# Side-chain changes in a nanobody against a beta/gamma crystallin domain protein

The target was a beta/gamma crystallin 'Greek key' domain-containing protein from the Brucella/Ochrobactrum group.

Target sequence: MNRQLLGLSLFFIGSQMACPAVAADRLFAQATETDDELKQLFNQTGDICLHSISHDVQIVVACASMRIYGVALNERDWCYGHRDEPNAQMDWHRCDASSERFSLDKLVDVGM

Starting nanobody, numbered sequentially along the chain: EVQLVESGGGLVQAGGSLRLSCVASGITSSLLFAAWYRQPPGNERDWVATIFGDRTNYADSVKGRFTVSRDNAKNTLYLQMNSLEPEDTATYYCWDFRSFIWGQGTLVTVSS

Modelled complex:
Amino acid sequence: MNRQLLGLSLFFIGSQMACPAVAADRLFAQATETDDELKQLFNQTGDICLHSISHDVQIVVACASMRIYGVALNERDWCYGHRDEPNAQMDWHRCDASSERFSLDKLVDVGM
Amino acid sequence: EVQLVESGGGLVQAGGSLRLSCVASGITSSLLFAAWYRQPPGNERDWVATIFGDRTNYADSVKGRFTVSRDNAKNTLYLQMNSLEPEDTATYYCWDFRSFIWGQGTLVTVSS
């Protein structure tokens, strides 16, 4: 009887759900914004951040916010920029090994 | 180690043209979110132009005269400056959003 447990092999799904690195790295797992809402927030704050060099608190907040939204999108497997194909990735794409990512290591720049 | 190095500044007559370059090295940044700023002598640093993915934006004072562009293969941001005026005299800086790094600047002097 070699009809063995082929039906049981379909239950490998449980193994894939044990991806601890994803669960450990998610700062915004409980956030309710949609992916499109986060992309819009990224663009809105980016427009403010990148149109002025000002020490005004509003600009500093916009730059920090843009970075935070970028990290939230990275957590949802959305990336922007591609180290290996710099001409090809001018929009949000599903992250891969060569995708560029945002970081929270430094949120504010007091300027020169 | 991330560095931005501006070049191409110098003395030019009014009505002339210059092309500034900003080369990124070290931690790879695609310069997808970057800007040109300038600081006139004795004044605050002003925004000049932004590249934001495949979008570009310009300050009103330079629109139609300046063009920002990017060469992804060289990891280089350019500022083409045409129809230069004495009011364009400044130290020009590039800024990378992802790294928060500023360049050291390149001086442009426009004589009347």
């Amino acid at each position: 009887m070699n009809r063995q447990l082929l039906g049981l092999s379909l239950f490998f799904i449980g193994s894939q759900m044990a991806c601890p690195a994803v669960a450990a790295d998610r700062l915004f797992a409980q956030a309710t914004e949609t992916d499109d809402e986060l992309k819009q927030l990224f663009n809105q704050t980016g427009d403010i951040c990148l149109h002025s060099i000002s020490h005004d608190v509003q600009i500093v907040v916009a730059c920090a916010s843009m970075r935070i939204y970028g990290v939230a999108l990275n957590e949802r497997d959305w990336c922007y920029g591609h180290r290996d194909e710099p001409n090809a990735q001018m929009d949000w794409h599903r992250c891969d090994a060569s995708s560029e990512r945002f970081s929270l290591d430094k949120l504010v720049d007091v300027g020169m | 180690e991330v560095q931005l190095v501006e070049s191409g500044g110098g003395l030019v007559q009014a009505g002339g043209s210059l092309r500034l370059s900003c080369v990124a090295s070290g931690i790879t940044s695609s310069l997808l979110f970057a800007a040109w700023y300038r600081q006139p002598p004795g004044n605050e640093r002003d925004w000049v132009a932004t590249i934001f993915g495949d979008r570009t934006n310009y300050a009103d004072s330079v629109k139609g005269r300046f063009t920002v562009s990017r060469d992804n293969a060289k990891n280089t941001l350019y500022l083409q400056m045409n129809s230069l005026e004495p009011e364009d005299t400044a130290t020009y800086y590039c800024w990378d959003f992802r790294s928060f790094i500023w360049g050291q600047g390149t001086l442009v002097t426009v004589s009347s």

All structures and binding outcomes described here were predicted by computation, and none was measured.

1. Engineered into the starting design, Asn57Asp + Arg98Met tightened predicted binding and became the baseline. In CDR3, Arg98 had formed a salt bridge with target Glu100 and hydrogen bonds with target Arg67 and Tyr80; methionine kept only the packing against target Phe102. In CDR2, Asp57 held target His51 as asparagine had, and binder Thr50 now also touched that histidine. The arginine's polar contacts thus appeared dispensable, although neither swap could be credited alone.

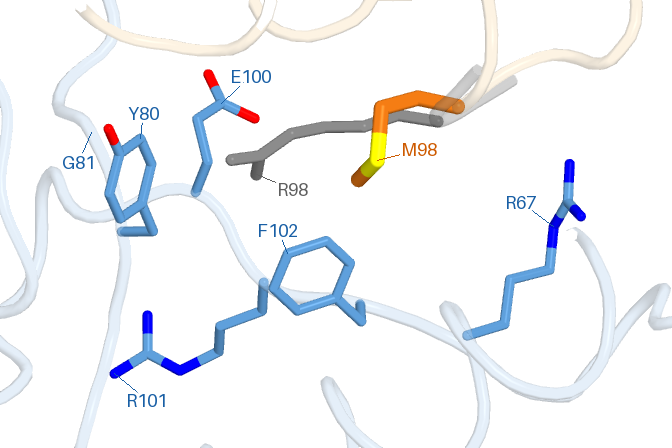
Arg98Met, with the old side chain in gray, the new in orange, and target residues including Arg67, Glu100 and Phe102 in blue. These views use one predicted model apiece and draw its polar contacts as dashes; the discussion ignores those that don't recur across predictions.

2. All told, the Phe33Tyr + Phe100Leu variant was predicted to bind far more weakly, and the baseline stood. Phe33 in CDR1 had nestled among target Phe42, Met66, Tyr80 and Phe102, while Phe100 in CDR3 had lain against target Arg67 and the stretch from Lys106 to Asp109. The variant could not be placed reliably on the target, so no new contacts were available to explain the loss.

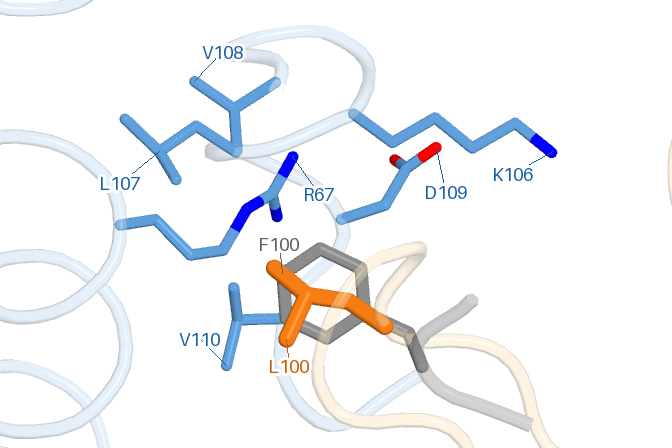
Phe100Leu beside target Arg67 and Lys106 through Val110.

3. Bearing Gly53Val + Phe100Met, the binder was predicted to bind much less strongly, and both swaps were dropped. In CDR2, the Gly53 backbone had hydrogen-bonded to target Asn87, whereas valine rested against target Tyr80 and Met90. Met100 kept part of the phenylalanine's footprint but released target Leu107 and Val108, and binder Ser30 lost its hydrogen bond to target Glu100. Either added bulk at position 53 or reduced packing at 100 could have been responsible.

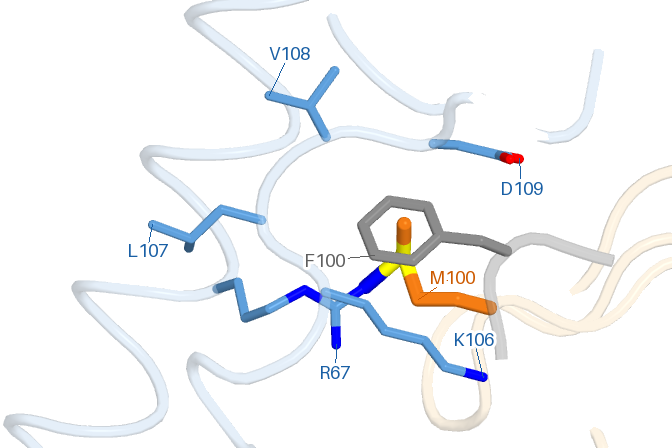
Phe100Met with target Arg67 and Lys106 through Asp109.

4. Binding was computed for Leu32Arg + Ile51Val, which neither helped nor hurt appreciably, so the baseline remained. Leu32 in CDR1 had touched target Met90 and Glu100. Arginine kept the former, formed a salt bridge with the latter and hydrogen-bonded to the backbone of target His82. Binder position 51 only grazed the target with either side chain. The added polar contacts brought no evident net benefit.

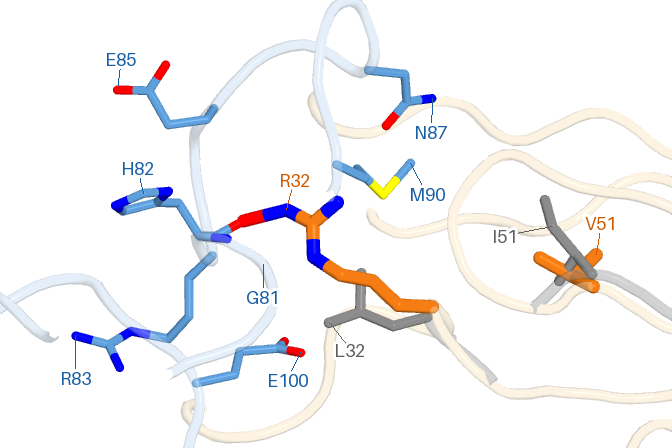
Leu32Arg + Ile51Val near target His82, Asn87, Met90 and Glu100.

5. For Ala35Met + Asp54Ser, the predicted verdict was stabilizing for binding, and the pair entered the baseline. Ala35 in CDR1 had scarcely reached target Leu50, but methionine lay against Leu50, Ser52 and Ile53. Ser54 in CDR2 gave up the aspartate's hydrogen bonds to target Tyr80, and binder Tyr37 and Trp47 lost theirs to the target backbone. Fuller nonpolar packing may have outweighed these losses, though the swaps were not separated.

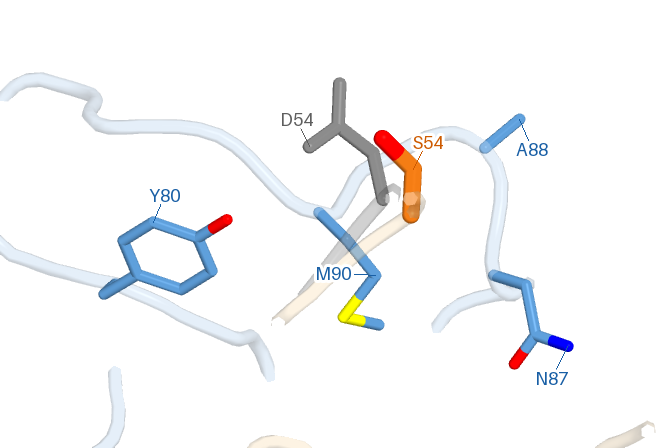
Asp54Ser beside target Tyr80, Asn87, Ala88 and Met90.

6. Predicted affinity after Ala34Gln + Gly53Ser was greatly reduced, and the pair was discarded. Ala34 in CDR1 had brushed target Leu50, while glutamine found no stable partner. Ser53 gained a backbone hydrogen bond to target Tyr80, but binder Leu32 and Phe33 parted from target Met90 and Phe42, respectively. Together with step 3, this suggested that the loop needed glycine's small size or backbone freedom, although each replacement had a companion swap.

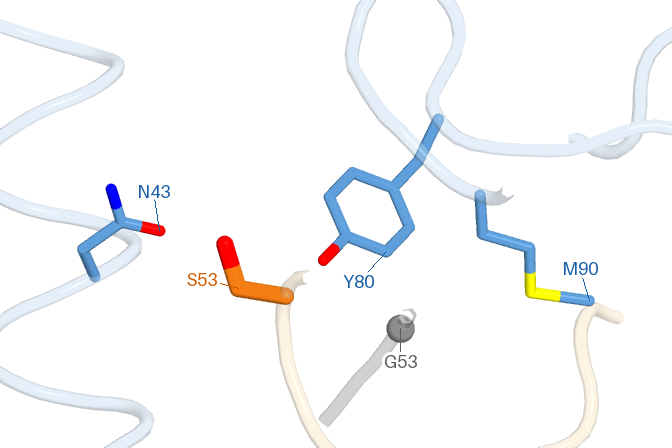
Gly53Ser with target Asn43, Tyr80 and Met90.

7. Introduced into the baseline, Ser30Arg + Phe97Leu + Phe100Leu roughly preserved predicted binding and was not retained. Arg30 in CDR1 replaced a hydrogen bond to target Glu100 with a salt bridge. Leu97 in CDR3 still met target Cys49, Met66 and Arg67, but lost Cys63, Phe102 and the backbone hydrogen bond to Arg67. Leu100 kept only target Val108. Unless the arginine compensated, neither ring was essential, which made Phe33Tyr the likelier cause of the loss in step 2.

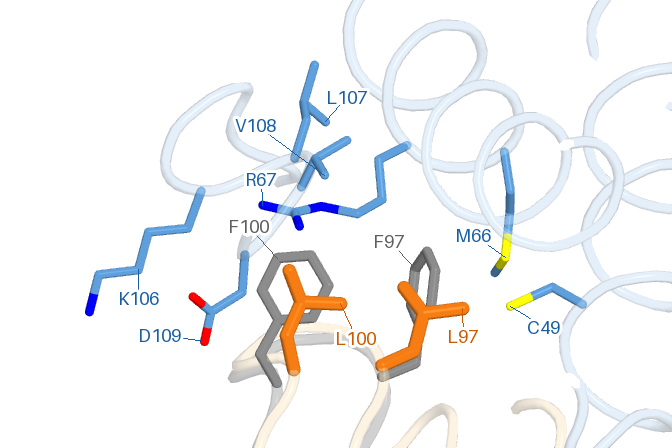
Phe97Leu + Phe100Leu among target Cys49, Met66, Arg67 and Lys106 through Asp109.

8. Overall, the Leu32Val variant was predicted to bind much as before, leaving the baseline in place. Leucine had contacted target Gly81, Met90 and Glu100; the shorter valine contacted Tyr80 and Met90. Binder Ile51 also came against target Asn87. This single swap showed that position 32 could accommodate a smaller nonpolar side chain in the model.

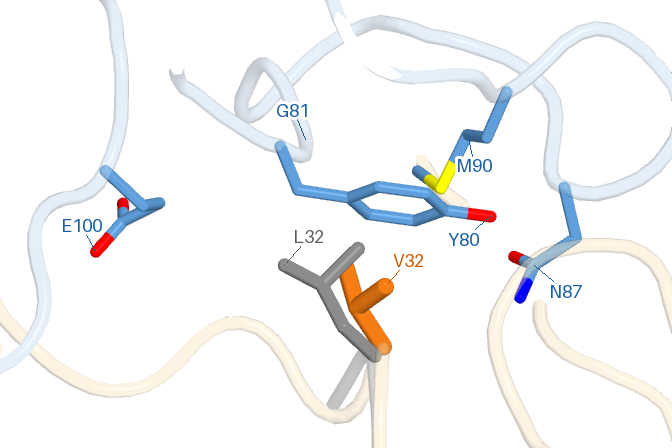
Leu32Val near target Tyr80, Gly81, Met90 and Glu100.

9. Carrying Arg55Ile + Met98Trp, the binder was expected to bind far less strongly, and the pair was rejected. Arg55 in CDR2 had formed a salt bridge with target Asp47, and Met98 had leaned on target Phe102. No dependable bound arrangement emerged for the variant. Removing the charge pair and introducing a bulky indole were both plausible causes, but could not be distinguished.

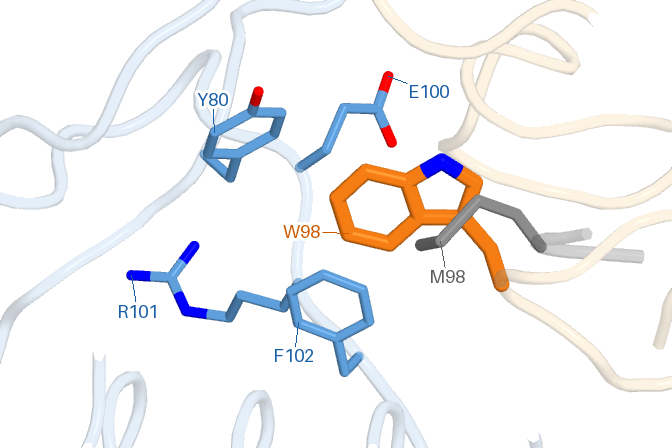
Met98Trp beside target Tyr80, Glu100, Arg101 and Phe102.

10. Binding was modelled for Phe33Leu + Phe52Tyr, which hurt it, so the baseline was kept. Leu33 retained target Leu50, Met66 and Phe102 but no longer reached the rings of Phe42 and Tyr80. Tyr52 in CDR2 preserved the phenylalanine's packing and added hydrogen bonds to target Asn43 and the Phe42 backbone. These bonds may have been too little to repay lost aromatic contact at position 33, or the cost of removing the hydroxyl from water.

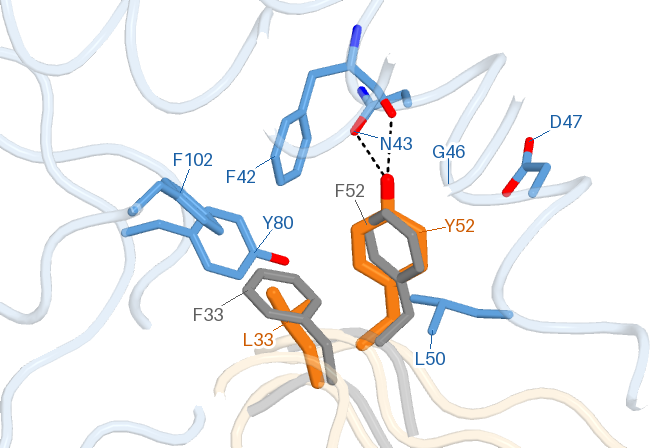
Phe33Leu + Phe52Tyr with target Phe42, Asn43, Leu50, Tyr80 and Phe102.

11. The computed verdict on Phe52Ser was destabilizing for binding, and the swap was set aside. Phe52 had covered target Phe42, Gly46, Leu50 and Met66, a largely nonpolar helical surface, whereas serine only skimmed target Leu50 and Tyr80. Because the swap came alone, the loss could be assigned to position 52, most probably because a small polar side chain left that surface uncovered.

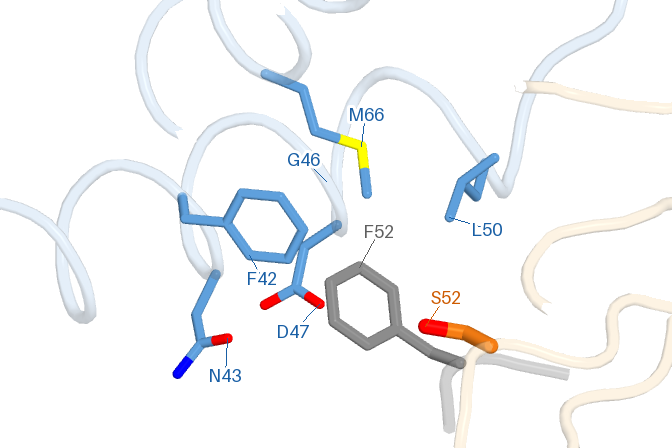
Phe52Ser facing target Phe42, Gly46, Leu50 and Met66.

12. Predicted affinity after Met35Val was essentially unchanged, and methionine stayed in the baseline. Valine kept target Leu50 but not Ser52 or Ile53, while binder Tyr37 regained its hydrogen bond to the backbone of target Ser52. Methionine's full length therefore seemed unnecessary, either because reaching target Leu50 sufficed or because the restored bond made up the difference.

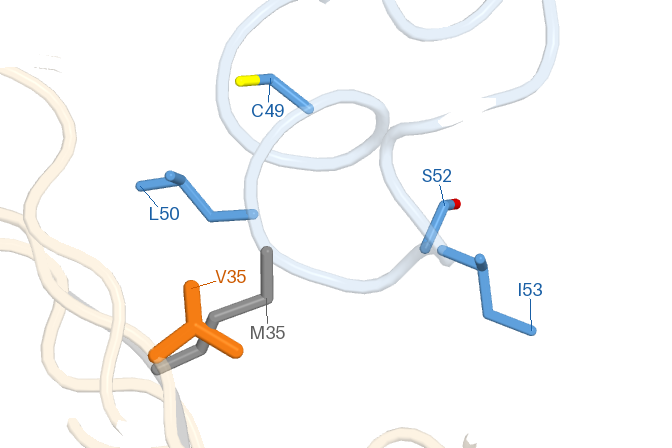
Met35Val beside target Cys49, Leu50, Ser52 and Ile53.

13. Built into the baseline, Ser29Gln + Ser30Pro + Phe100Asp tightened predicted binding and was carried forward. In CDR1, Gln29 settled against target Glu100, which serine had hardly reached, and Pro30 traded a hydrogen bond for packing against target Arg83 and Glu100. Asp100 kept only target Lys106 from the ring's broad footprint and sat near the like charge of target Asp109. Binder Trp47 gained a hydrogen bond to the target Leu50 backbone, and the binder's Ser99 backbone gained one to target Lys106. These gains may have offset an imperfect aspartate, but no swap was isolated.

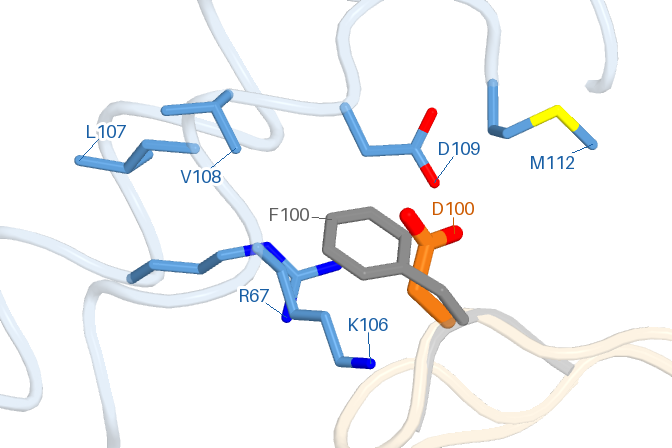
Phe100Asp with target Arg67, Lys106, Val108 and Asp109.

14. Taken together, Phe33Leu + Asp57Glu + Trp95Leu gave a variant predicted to bind far more weakly, and the baseline held. Phe33 had occupied the target's aromatic patch, Asp57 had hydrogen-bonded to target His51, and Trp95 in CDR3 had covered target Cys49 and Leu50. The modelled complex was too uncertain for its contacts to be read. Shrinking both aromatic side chains may have hollowed out the interface, though the longer acid could also have contributed.

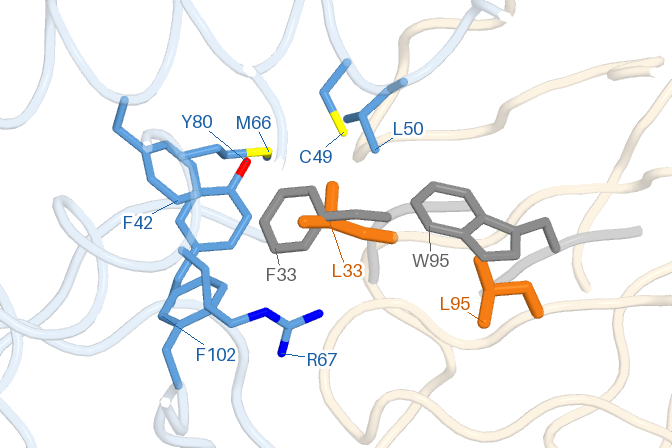
Phe33Leu + Trp95Leu among target Phe42, Cys49, Leu50, Met66, Tyr80 and Phe102.

15. Bearing Leu32Met, the binder was predicted to bind more strongly, and this became the baseline. Methionine kept leucine's contacts with target Tyr80 and Met90 and exchanged Gly81 for Glu100. Binder Gln29 also gained hydrogen bonds to target Glu100 and the Arg101 backbone. Since valine and arginine had brought no gain, a long, flexible, uncharged chain may have fitted best, although they had been tried on earlier baselines.

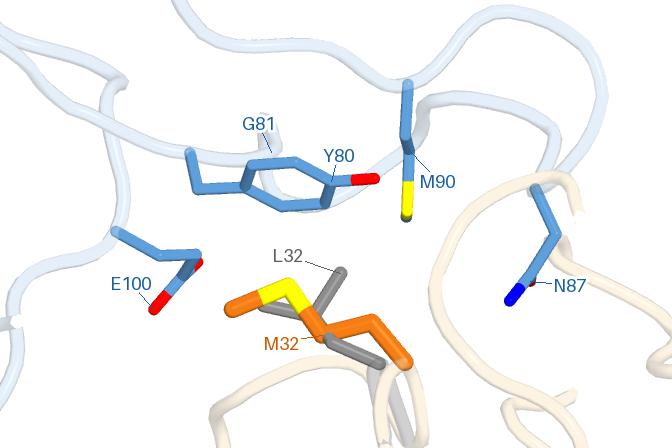
Leu32Met near target Tyr80, Gly81, Met90 and Glu100.

16. Binding was computed for Phe33Tyr + Ser54His, which hurt it severely, and neither swap was kept. Tyr33 lost target Tyr80 and picked up Leu50. His54 retained serine's contact with target Ala88 and added hydrogen bonds to Tyr80, while binder Gln29 lost its bond to target Glu100. As in step 2, the hydroxyl at position 33 may have been ill suited to nonpolar surroundings, but histidine's share remained unresolved.

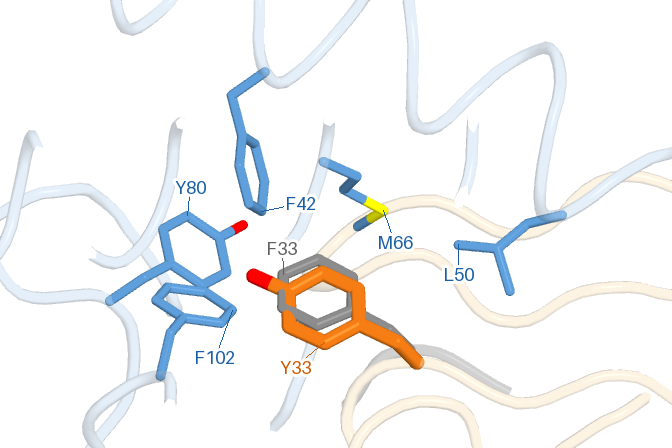
Phe33Tyr with target Phe42, Leu50, Met66, Tyr80 and Phe102.

The best design overall came from step 15 and carried Ser29Gln + Ser30Pro + Leu32Met + Ala35Met + Asp54Ser + Asn57Asp + Arg98Met + Phe100Asp. It was predicted to bind far better than the starting nanobody, with a confidently modelled interface.

Final sequence: EVQLVESGGGLVQAGGSLRLSCVASGITQPLMFAMWYRQPPGNERDWVATIFGSRTDYADSVKGRFTVSRDNAKNTLYLQMNSLEPEDTATYYCWDFMSDIWGQGTLVTVSS

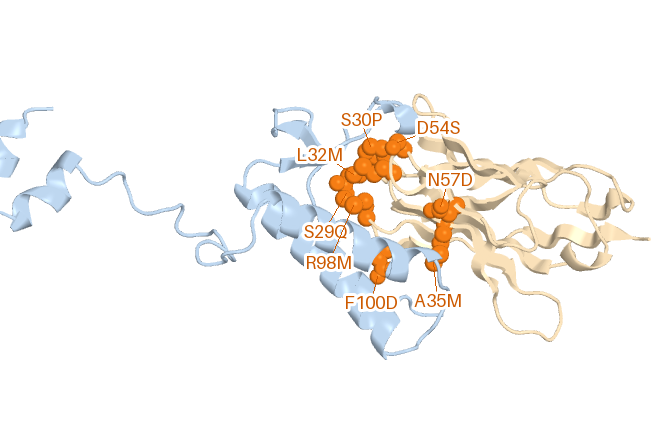
The whole final complex, with the target in pale blue, the binder in pale orange and side chains that differ from the start as orange spheres.

The predictions favored a binder with a nonpolar core: Phe33 and Phe52 against the target surface around Phe42 and Met66, Trp95 and a methionine or valine at 35 over target Leu50, and a hydrophobic residue at 97 beside target Cys49 and Arg67. Around that core, they favored Met32 against target Tyr80 and Met90 and, as parts of combined swaps, Met98 on target Phe102 and Gln29 and Pro30 near target Glu100. The best design also paired binder Arg55 with target Asp47 and binder Asp57 with target His51, while binder position 100 needed no aromatic ring.

The predictions most directly disfavored shrinking binder Phe52 to serine. Every replacement of binder Phe33 or Gly53 also accompanied weaker predicted binding, as did those of Arg55 and Trp95 and a tryptophan at 98, though always alongside other swaps. Extra hydrogen bonds or salt bridges did not reliably help, and the predictions favored keeping the nonpolar core covered while refining its edges.